The starting design was a nanobody against the PRC barrel domain of the ribosome maturation factor RimM from Hyphomonas neptunium. All structures and outcomes here were computed, and none was measured.

Target: EDEFYFEDLIGMPVYTVGEEPEARVRAVQNFGSGDLLEIEIPGAPATIYVPLTRADVPVIDMAAHRIVIPELSLW

Starting nanobody: QVQLVESGGGLVQAGDSLRLSCAASGRTSSILNMGWFRQAPGKERERVASINIPNGYIDYADSVKGRFTISRDNAKRTLYLQMNTLKPEDTAVYYCAARLGLLEKYWGQGTQVTVSS

Here is the predicted structure of the unmutated complex.
């Protein structure tokens, strides 16, 4: 469905509900339990890890250079 | 499925220490964040301390910084909260929580901590 190289996700802006990005992808990592996006949120003291699944990351639009994570939260 | 079981709560006096434990079982290798939350009567549930598992980063609420220490025993899949210099305002039900994804979160039943003056 979505064909992309993980390297191409790095640096992509992350949106929730608005037209302005609220975060960005810092890295794509796998520690043995599946692929994760490491998300950098401006002002947050640390990055968060989000499973690279359709449930958590419903939109990856490479042509529009846009990732949507509607339920993004520090917790 | 993850199960979280807290222990270690009780009634103590101001200035005392308590150590909370949270044993995790089930799909524990998929846990991305673990933490302690608390809810006092009439207040919203608040984060006390948490660990971001993949990078080891620890975050504390300002109200407990310097007094509480979160730690984890990787081999036993147990999360701890060492609570020193307890104050009456620390009185709350303390919950262990684990997050496996933005939509997949689990909570323990809670353990009561009561600090008398």
């Amino acid at each position: 469905e979505d064909e992309f190289y993980f390297e191409d996700l790095i640096g992509m802006p992350v949106y929730t509900v608005g037209e302005e990005p609220e975060a960005r992808v810092r890295a794509v990592q796998n520690f043995g339990s599946g692929d994760l996006l490491e998300i950098e949120i401006p002002g947050a003291p640390a990055t968060i890890y989000v499973p690279l699944t359709r449930a958590d990351v419903p939109v990856i639009d490479m042509a529009a250079h846009r990732i949507v994570i509607p339920e993004l939260s520090l917790w | 499925q993850v199960q979280l079981v807290e222990s270690g709560g009780g009634l103590v006096q101001a200035g005392d220490s308590l150590r909370l434990s949270c044993a995790a079982s089930g799909r524990t290798s998929s846990i991305l964040n673990m933490g302690w939350f608390r809810q006092a009567p009439g207040k919203e549930r608040e984060r006390v301390a948490s660990i971001n598992i993949p990078n080891g980063y620890i975050d504390y609420a300002d109200s407990v910084k310097g007094r509480f220490t979160i730690s984890r025993d990787n081999a036993k899949r147990t999360l701890y909260l060492q609570m020193n210099t307890l104050k009456p305002e620390d009185t709350a039900v303390y919950y262990c929580a684990a997050r496996l994804g933005l939509l997949e979160k689990y909570w323990g039943q809670g353990t009561q901590v009561t600090v008398s003056s």

Numbering runs sequentially along each chain, not by an antibody scheme. The nanobody's Asn33, Phe37, Ala97, Arg99, Lys105 and Trp107 surrounded the target's Trp75. CDR2 covered the target's Phe31, Tyr49 and the loop from Pro45 to Thr47, while CDR3 reached Val50, Ala55 and Asp56. Each mutant was made from the best design so far, called the template. Mutations always refer to the nanobody.

## Mutant 1

Arginine 99 went to phenylalanine and lysine 105 to tryptophan. Both CDR3 residues had rested on the target's Trp75. Predicted binding was greatly reduced, and no reliable pose emerged. Two rigid rings may have fitted around the tryptophan less well than flexible chains.

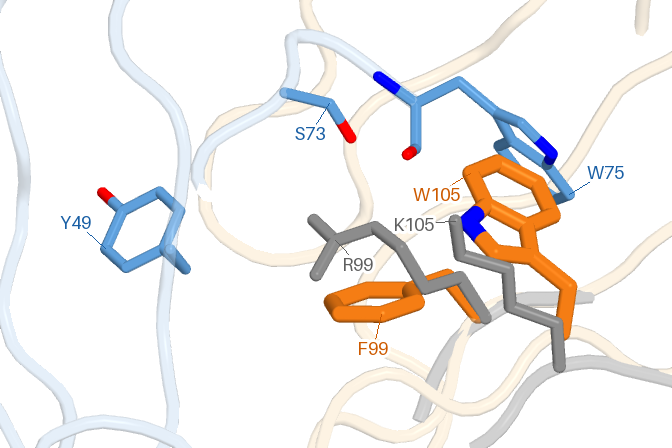
Arginine 99 to phenylalanine and lysine 105 to tryptophan, overlaid on the template's pose near target Tyr49, Ser73 and Trp75, with old side chains gray, new ones orange and target residues blue. The close-ups each come from a single predicted structure, whose polar contacts are dashed; the text counts only contacts that most of the models share.

## Mutant 2

Leucine 32 to asparagine was paired with leucine 103 to tyrosine. Leu32 in CDR1 had touched the target's Leu36 and Pro51, and Leu103 in CDR3 its Ala55. The pair reduced predicted binding and left the pose uncertain. A polar amide probably suited the hydrophobic patch at Leu36 poorly.

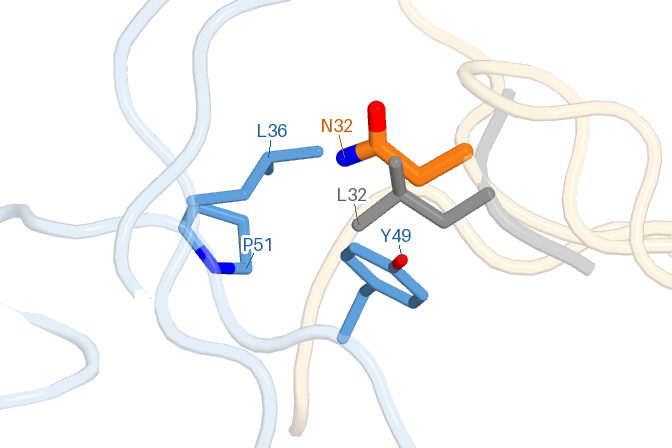
Leucine 32 to asparagine, beside target Leu36, Tyr49 and Pro51.

## Mutant 3

In CDR2, tyrosine 57 and aspartate 59 both went to asparagine. Tyr57 had lain against the target's Pro45 and Ala46, while Asp59 had no consistent partner. Predicted binding was reduced, with no dependable placement. Losing the ring against proline was a plausible cause.

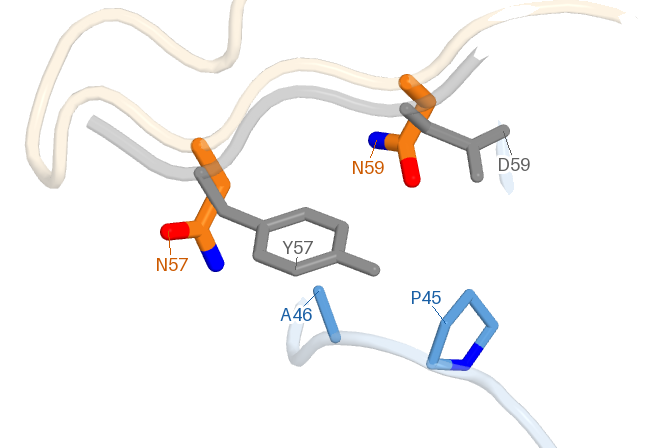
Tyrosine 57 and aspartate 59 to asparagine, near target Pro45 and Ala46.

## Mutant 4

The mutations were serine 29 to leucine and arginine 99 to tyrosine. Ser29 in CDR1 had made a backbone hydrogen bond to the target's Ser33, and Arg99 had met Trp75. Again predicted binding was reduced and the pose unresolved. As in mutant 1, a ring may have been a poor substitute for arginine.

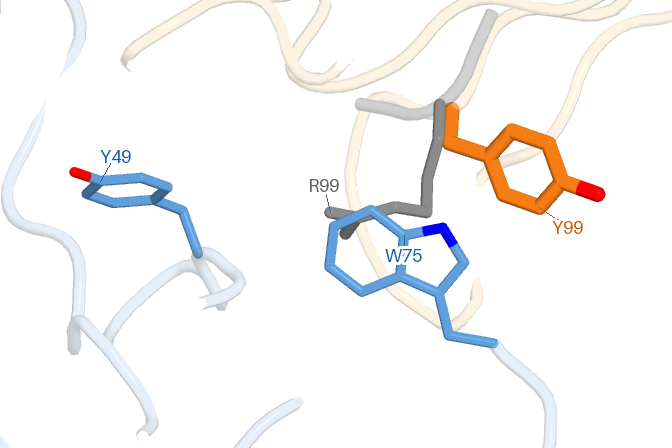
Arginine 99 to tyrosine, near target Tyr49 and Trp75.

## Mutant 5

Serine 30 went to isoleucine and alanine 98 to proline. They had only grazed the target's Ser33 and Trp75, respectively. A large reduction in predicted binding followed, without a credible pose. Such light contacts did not explain it, though proline may have distorted the base of CDR3.

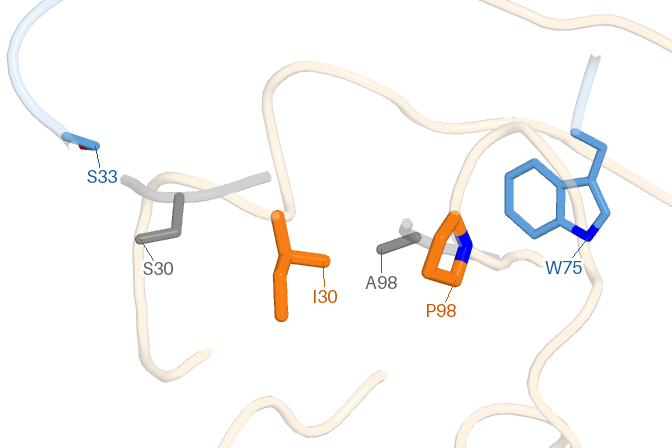
Alanine 98 to proline and serine 30 to isoleucine, overlaid on the template's pose near target Ser33 and Trp75.

## Mutant 6

Tyrosine 57 to histidine came with leucine 100 to methionine. Tyr57 had covered the target's Pro45 and Ala46, and Leu100 in CDR3 had brushed Pro51. Predicted binding was essentially unchanged, so the template stayed. His57 kept only Ala46, and Met100 still skimmed Pro51. A smaller ring apparently sufficed at 57.

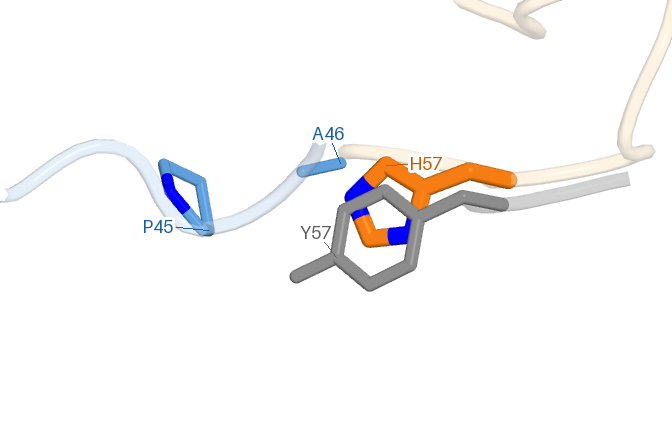
Tyrosine 57 to histidine, beside target Pro45 and Ala46.

## Mutant 7

Methionine 34 went to leucine and leucine 102 to valine. Met34 in CDR1 had no regular target contact. Leu102 in CDR3 had packed against the target's Val50 and Asp56, with a backbone hydrogen bond to Asp56. Predicted binding improved, and this became the template. Val102 kept those contacts and added Pro70 and Glu71, Leu34 grazed Trp75, and the nanobody's Lys105 formed a salt bridge with Glu71. The shorter valine may have let CDR3 settle closer.

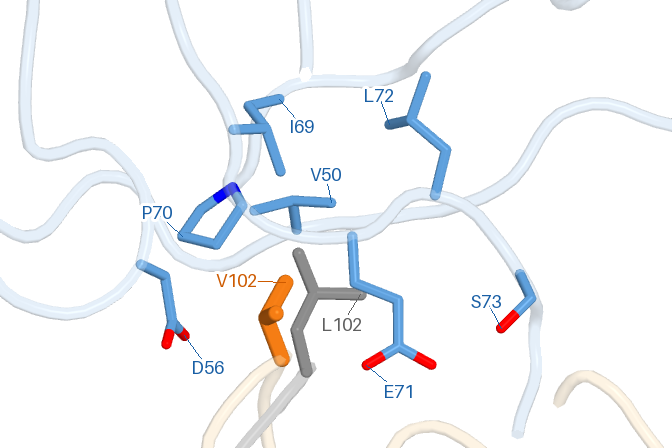
Leucine 102 to valine, among target Val50, Asp56, Pro70 and Glu71.

## Mutant 8

Leucine 34 to phenylalanine was combined with glycine 101 to glutamine. Leu34 had lightly touched the target's Trp75, and Gly101 in CDR3 its Pro51 and Asp56. Predicted binding was sharply reduced, and no firm pose was found. Phenylalanine may have crowded the nanobody's core, or CDR3 may have needed glycine's flexibility.

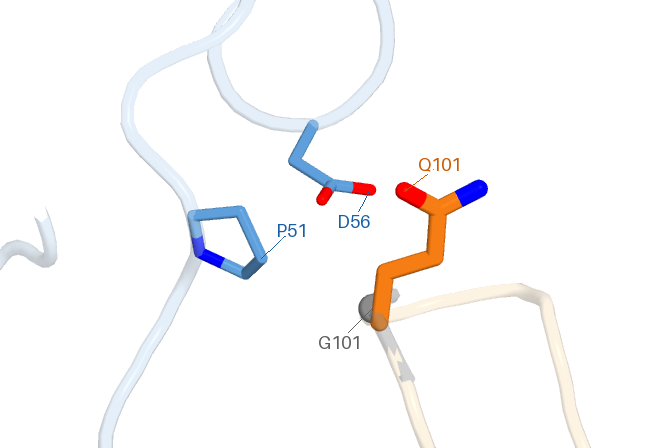
Glycine 101 to glutamine, near target Pro51 and Asp56.

## Mutant 9

Leucine 32 went to phenylalanine and serine 50 to tryptophan. Leu32 had sat on the target's Leu36 and Pro51, while Ser50 in CDR2 lay just within reach of Trp75. The result was greatly reduced predicted binding and an uncertain pose. Either ring could have been too bulky.

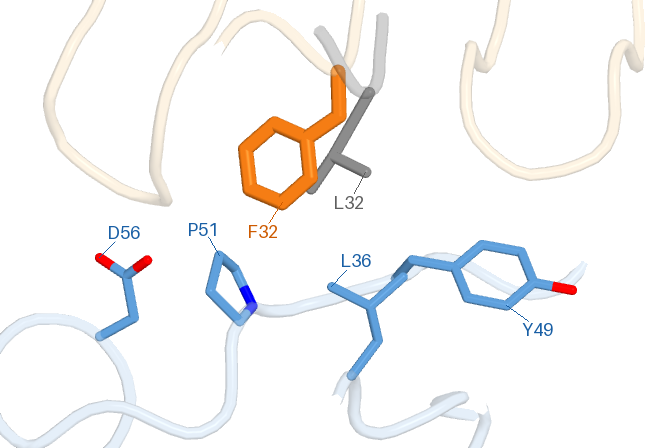
Leucine 32 to phenylalanine, near target Leu36, Tyr49, Pro51 and Asp56.

## Mutant 10

Asparagine 33 to proline accompanied proline 54 to tyrosine. Asn33 in CDR1 had contacted the target's Trp75, and Pro54 in CDR2 its Phe31 and Tyr49. Predicted binding was heavily reduced, with no trustworthy placement. Adding one proline and removing another may have reshaped both loops.

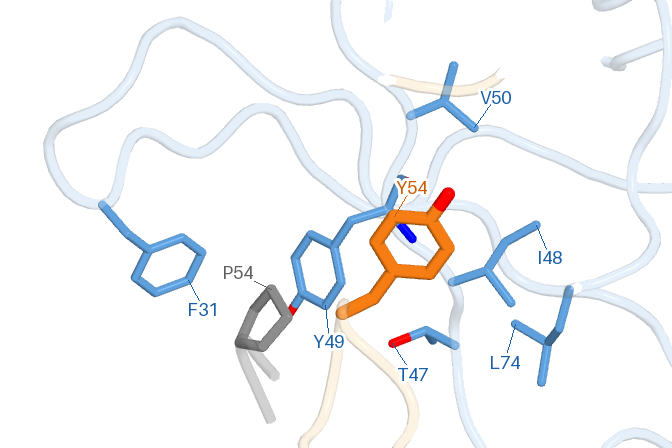
Proline 54 to tyrosine, overlaid on the template's pose near target Phe31, Thr47 and Tyr49.

## Mutant 11

In CDR1, serine 29 went to phenylalanine and asparagine 33 to aspartate. Ser29 had made its backbone hydrogen bond to the target's Ser33, and Asn33 had adjoined Trp75. Predicted binding was greatly improved, and both mutations entered the template. Each new residue kept the old contact, and the nanobody's Leu32 gained the target's Tyr49. These small shifts did not explain so large a gain.

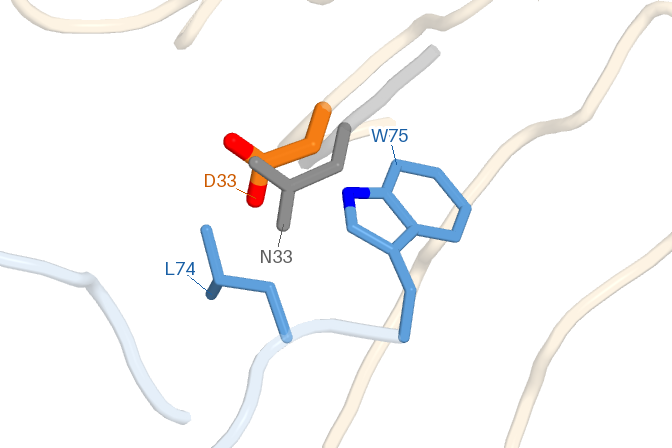
Asparagine 33 to aspartate, beside target Leu74 and Trp75.

## Mutant 12

The mutations were phenylalanine 29 to aspartate and valine 102 to isoleucine. Phe29 had held the backbone bond to the target's Ser33. Val102 had touched Val50, Asp56 and Pro70, with its own backbone bond to Asp56. Predicted binding was about the same, and the template was retained. Both bonds survived, Ile102 traded Pro70 for Glu71, and the nanobody's Lys105 hydrogen-bonded to the target's Leu74 backbone. Position 29 seemed to act mainly through its backbone.

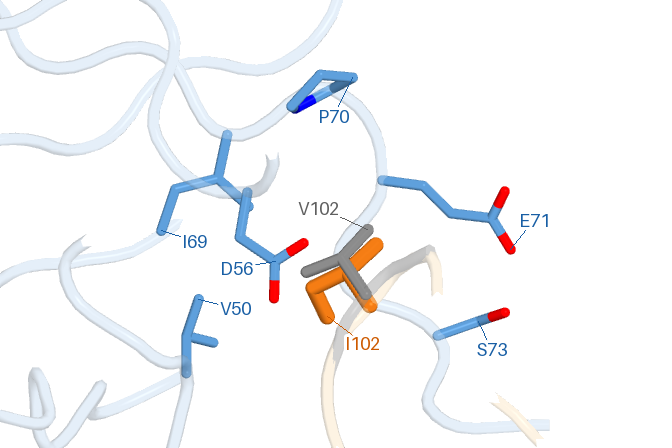
Valine 102 to isoleucine, among target Val50, Asp56, Pro70 and Glu71.

## Mutant 13

Serine 50 went to arginine and valine 102 to phenylalanine. Ser50 had grazed the target's Trp75, and Val102 had met Val50, Asp56 and Pro70. This greatly reduced predicted binding. Yet Arg50 packed against Trp75, and Phe102 kept the backbone bond while contacting Ile48, Val50, Ile69, Glu71 and Leu72. The nanobody's Arg99 shifted from Leu74 to Ile48. The extra bulk may have forced a strained fit.

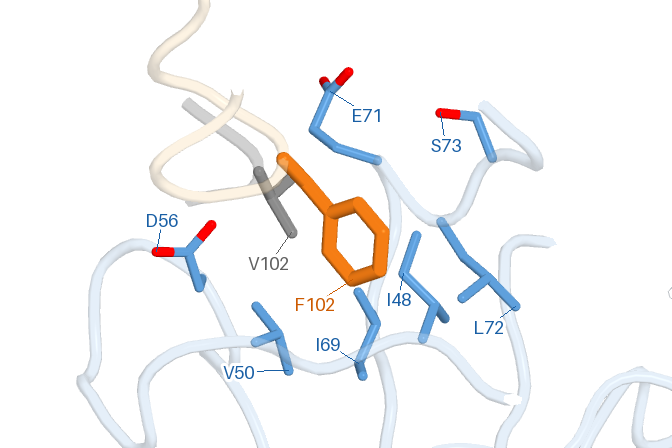
Valine 102 to phenylalanine, among target Ile48, Val50, Ile69, Glu71 and Leu72.

## Mutant 14

Aspartate 33 to glutamate was paired with tyrosine 57 to isoleucine. Asp33 had rested against the target's Trp75, and Tyr57 against Pro45 and Ala46. Predicted binding was much reduced. Glu33 added a hydrogen bond to Trp75 and CDR3 picked up contacts, but Ile57 had no lasting partner. Losing that ring, or lengthening the acid, may have outweighed the gains.

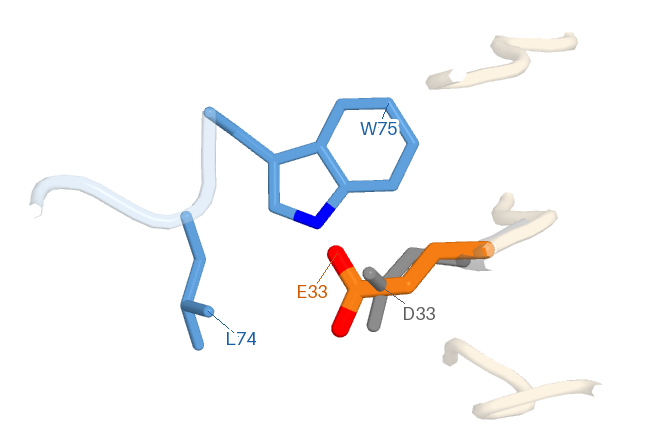
Aspartate 33 to glutamate, beside target Leu74 and Trp75.

## Mutant 15

Arginine 99 went to serine and valine 102 to threonine. In this template, Arg99 had hydrogen-bonded to the target's Tyr49 backbone and touched Leu74 and Trp75. Val102 had contacted Val50, Asp56 and Pro70. The reduction in predicted binding was large. Ser99 kept only Trp75, Thr102 added a hydrogen bond to Asp56 but left Pro70, and the nanobody's Leu32 lost Tyr49. New polar contacts probably could not replace arginine's reach.

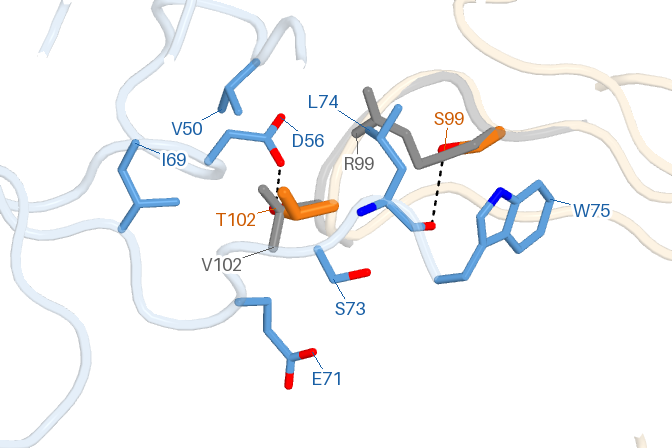
Valine 102 to threonine and arginine 99 to serine, near target Val50, Asp56, Leu74 and Trp75.

## Mutant 16

Phenylalanine 29 to aspartate came with leucine 103 to tyrosine. Phe29 had made the backbone bond to the target's Ser33, and Leu103 had touched Ala55. Predicted binding was improved, making this the template. Asp29 kept the bond and Tyr103 lay against Pro70, while the nanobody's Val102 let go of Val50 and Pro70. A ring on proline is often favorable and may explain the gain. If so, the loss in mutant 2, which also carried Tyr103, more likely came from Asn32.

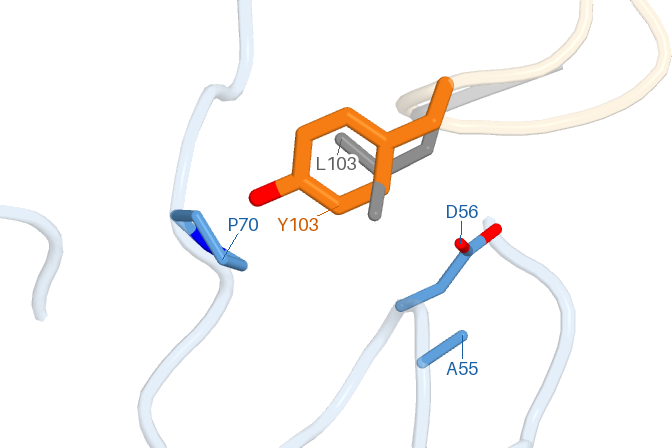
Leucine 103 to tyrosine, near target Ala55, Asp56 and Pro70.

## The resulting design

Mutant 16 was the best overall, with a confidently modelled interface and predicted binding greatly improved over the start. It carried Asp29, Asp33, Leu34, Val102 and Tyr103.

Final nanobody: QVQLVESGGGLVQAGDSLRLSCAASGRTDSILDLGWFRQAPGKERERVASINIPNGYIDYADSVKGRFTISRDNAKRTLYLQMNTLKPEDTAVYYCAARLGVYEKYWGQGTQVTVSS

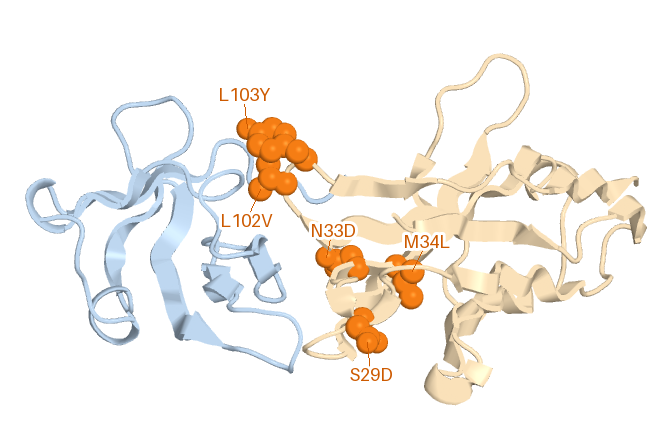
The final complex, with the target pale blue, the nanobody pale orange and side chains that differ from the start as orange spheres.

Mutations always came in pairs, so single-position preferences remain inferences. The predictions favored enclosing the target's Trp75 with the nanobody's Asp33, Phe37, Ala97 and Arg99, whose long side chain also reached the Tyr49 backbone. They favored leucine at 32 against the target's Leu36, Tyr49 and Pro51, and keeping Pro54 on Phe31 and Tyr49, with Asn52 and Asn55 hydrogen-bonding to Thr47.

Rings suited position 57, by the target's Ala46, and position 103, on its Pro70. Position 102 did best with a compact branched hydrophobe whose backbone bonded to Asp56, while position 29 accepted very different side chains. The predictions disfavored mutants that replaced Arg99 or Leu32, put bulk at 50 or 101, placed phenylalanine at 34 or 102, or introduced proline at 33 or 98.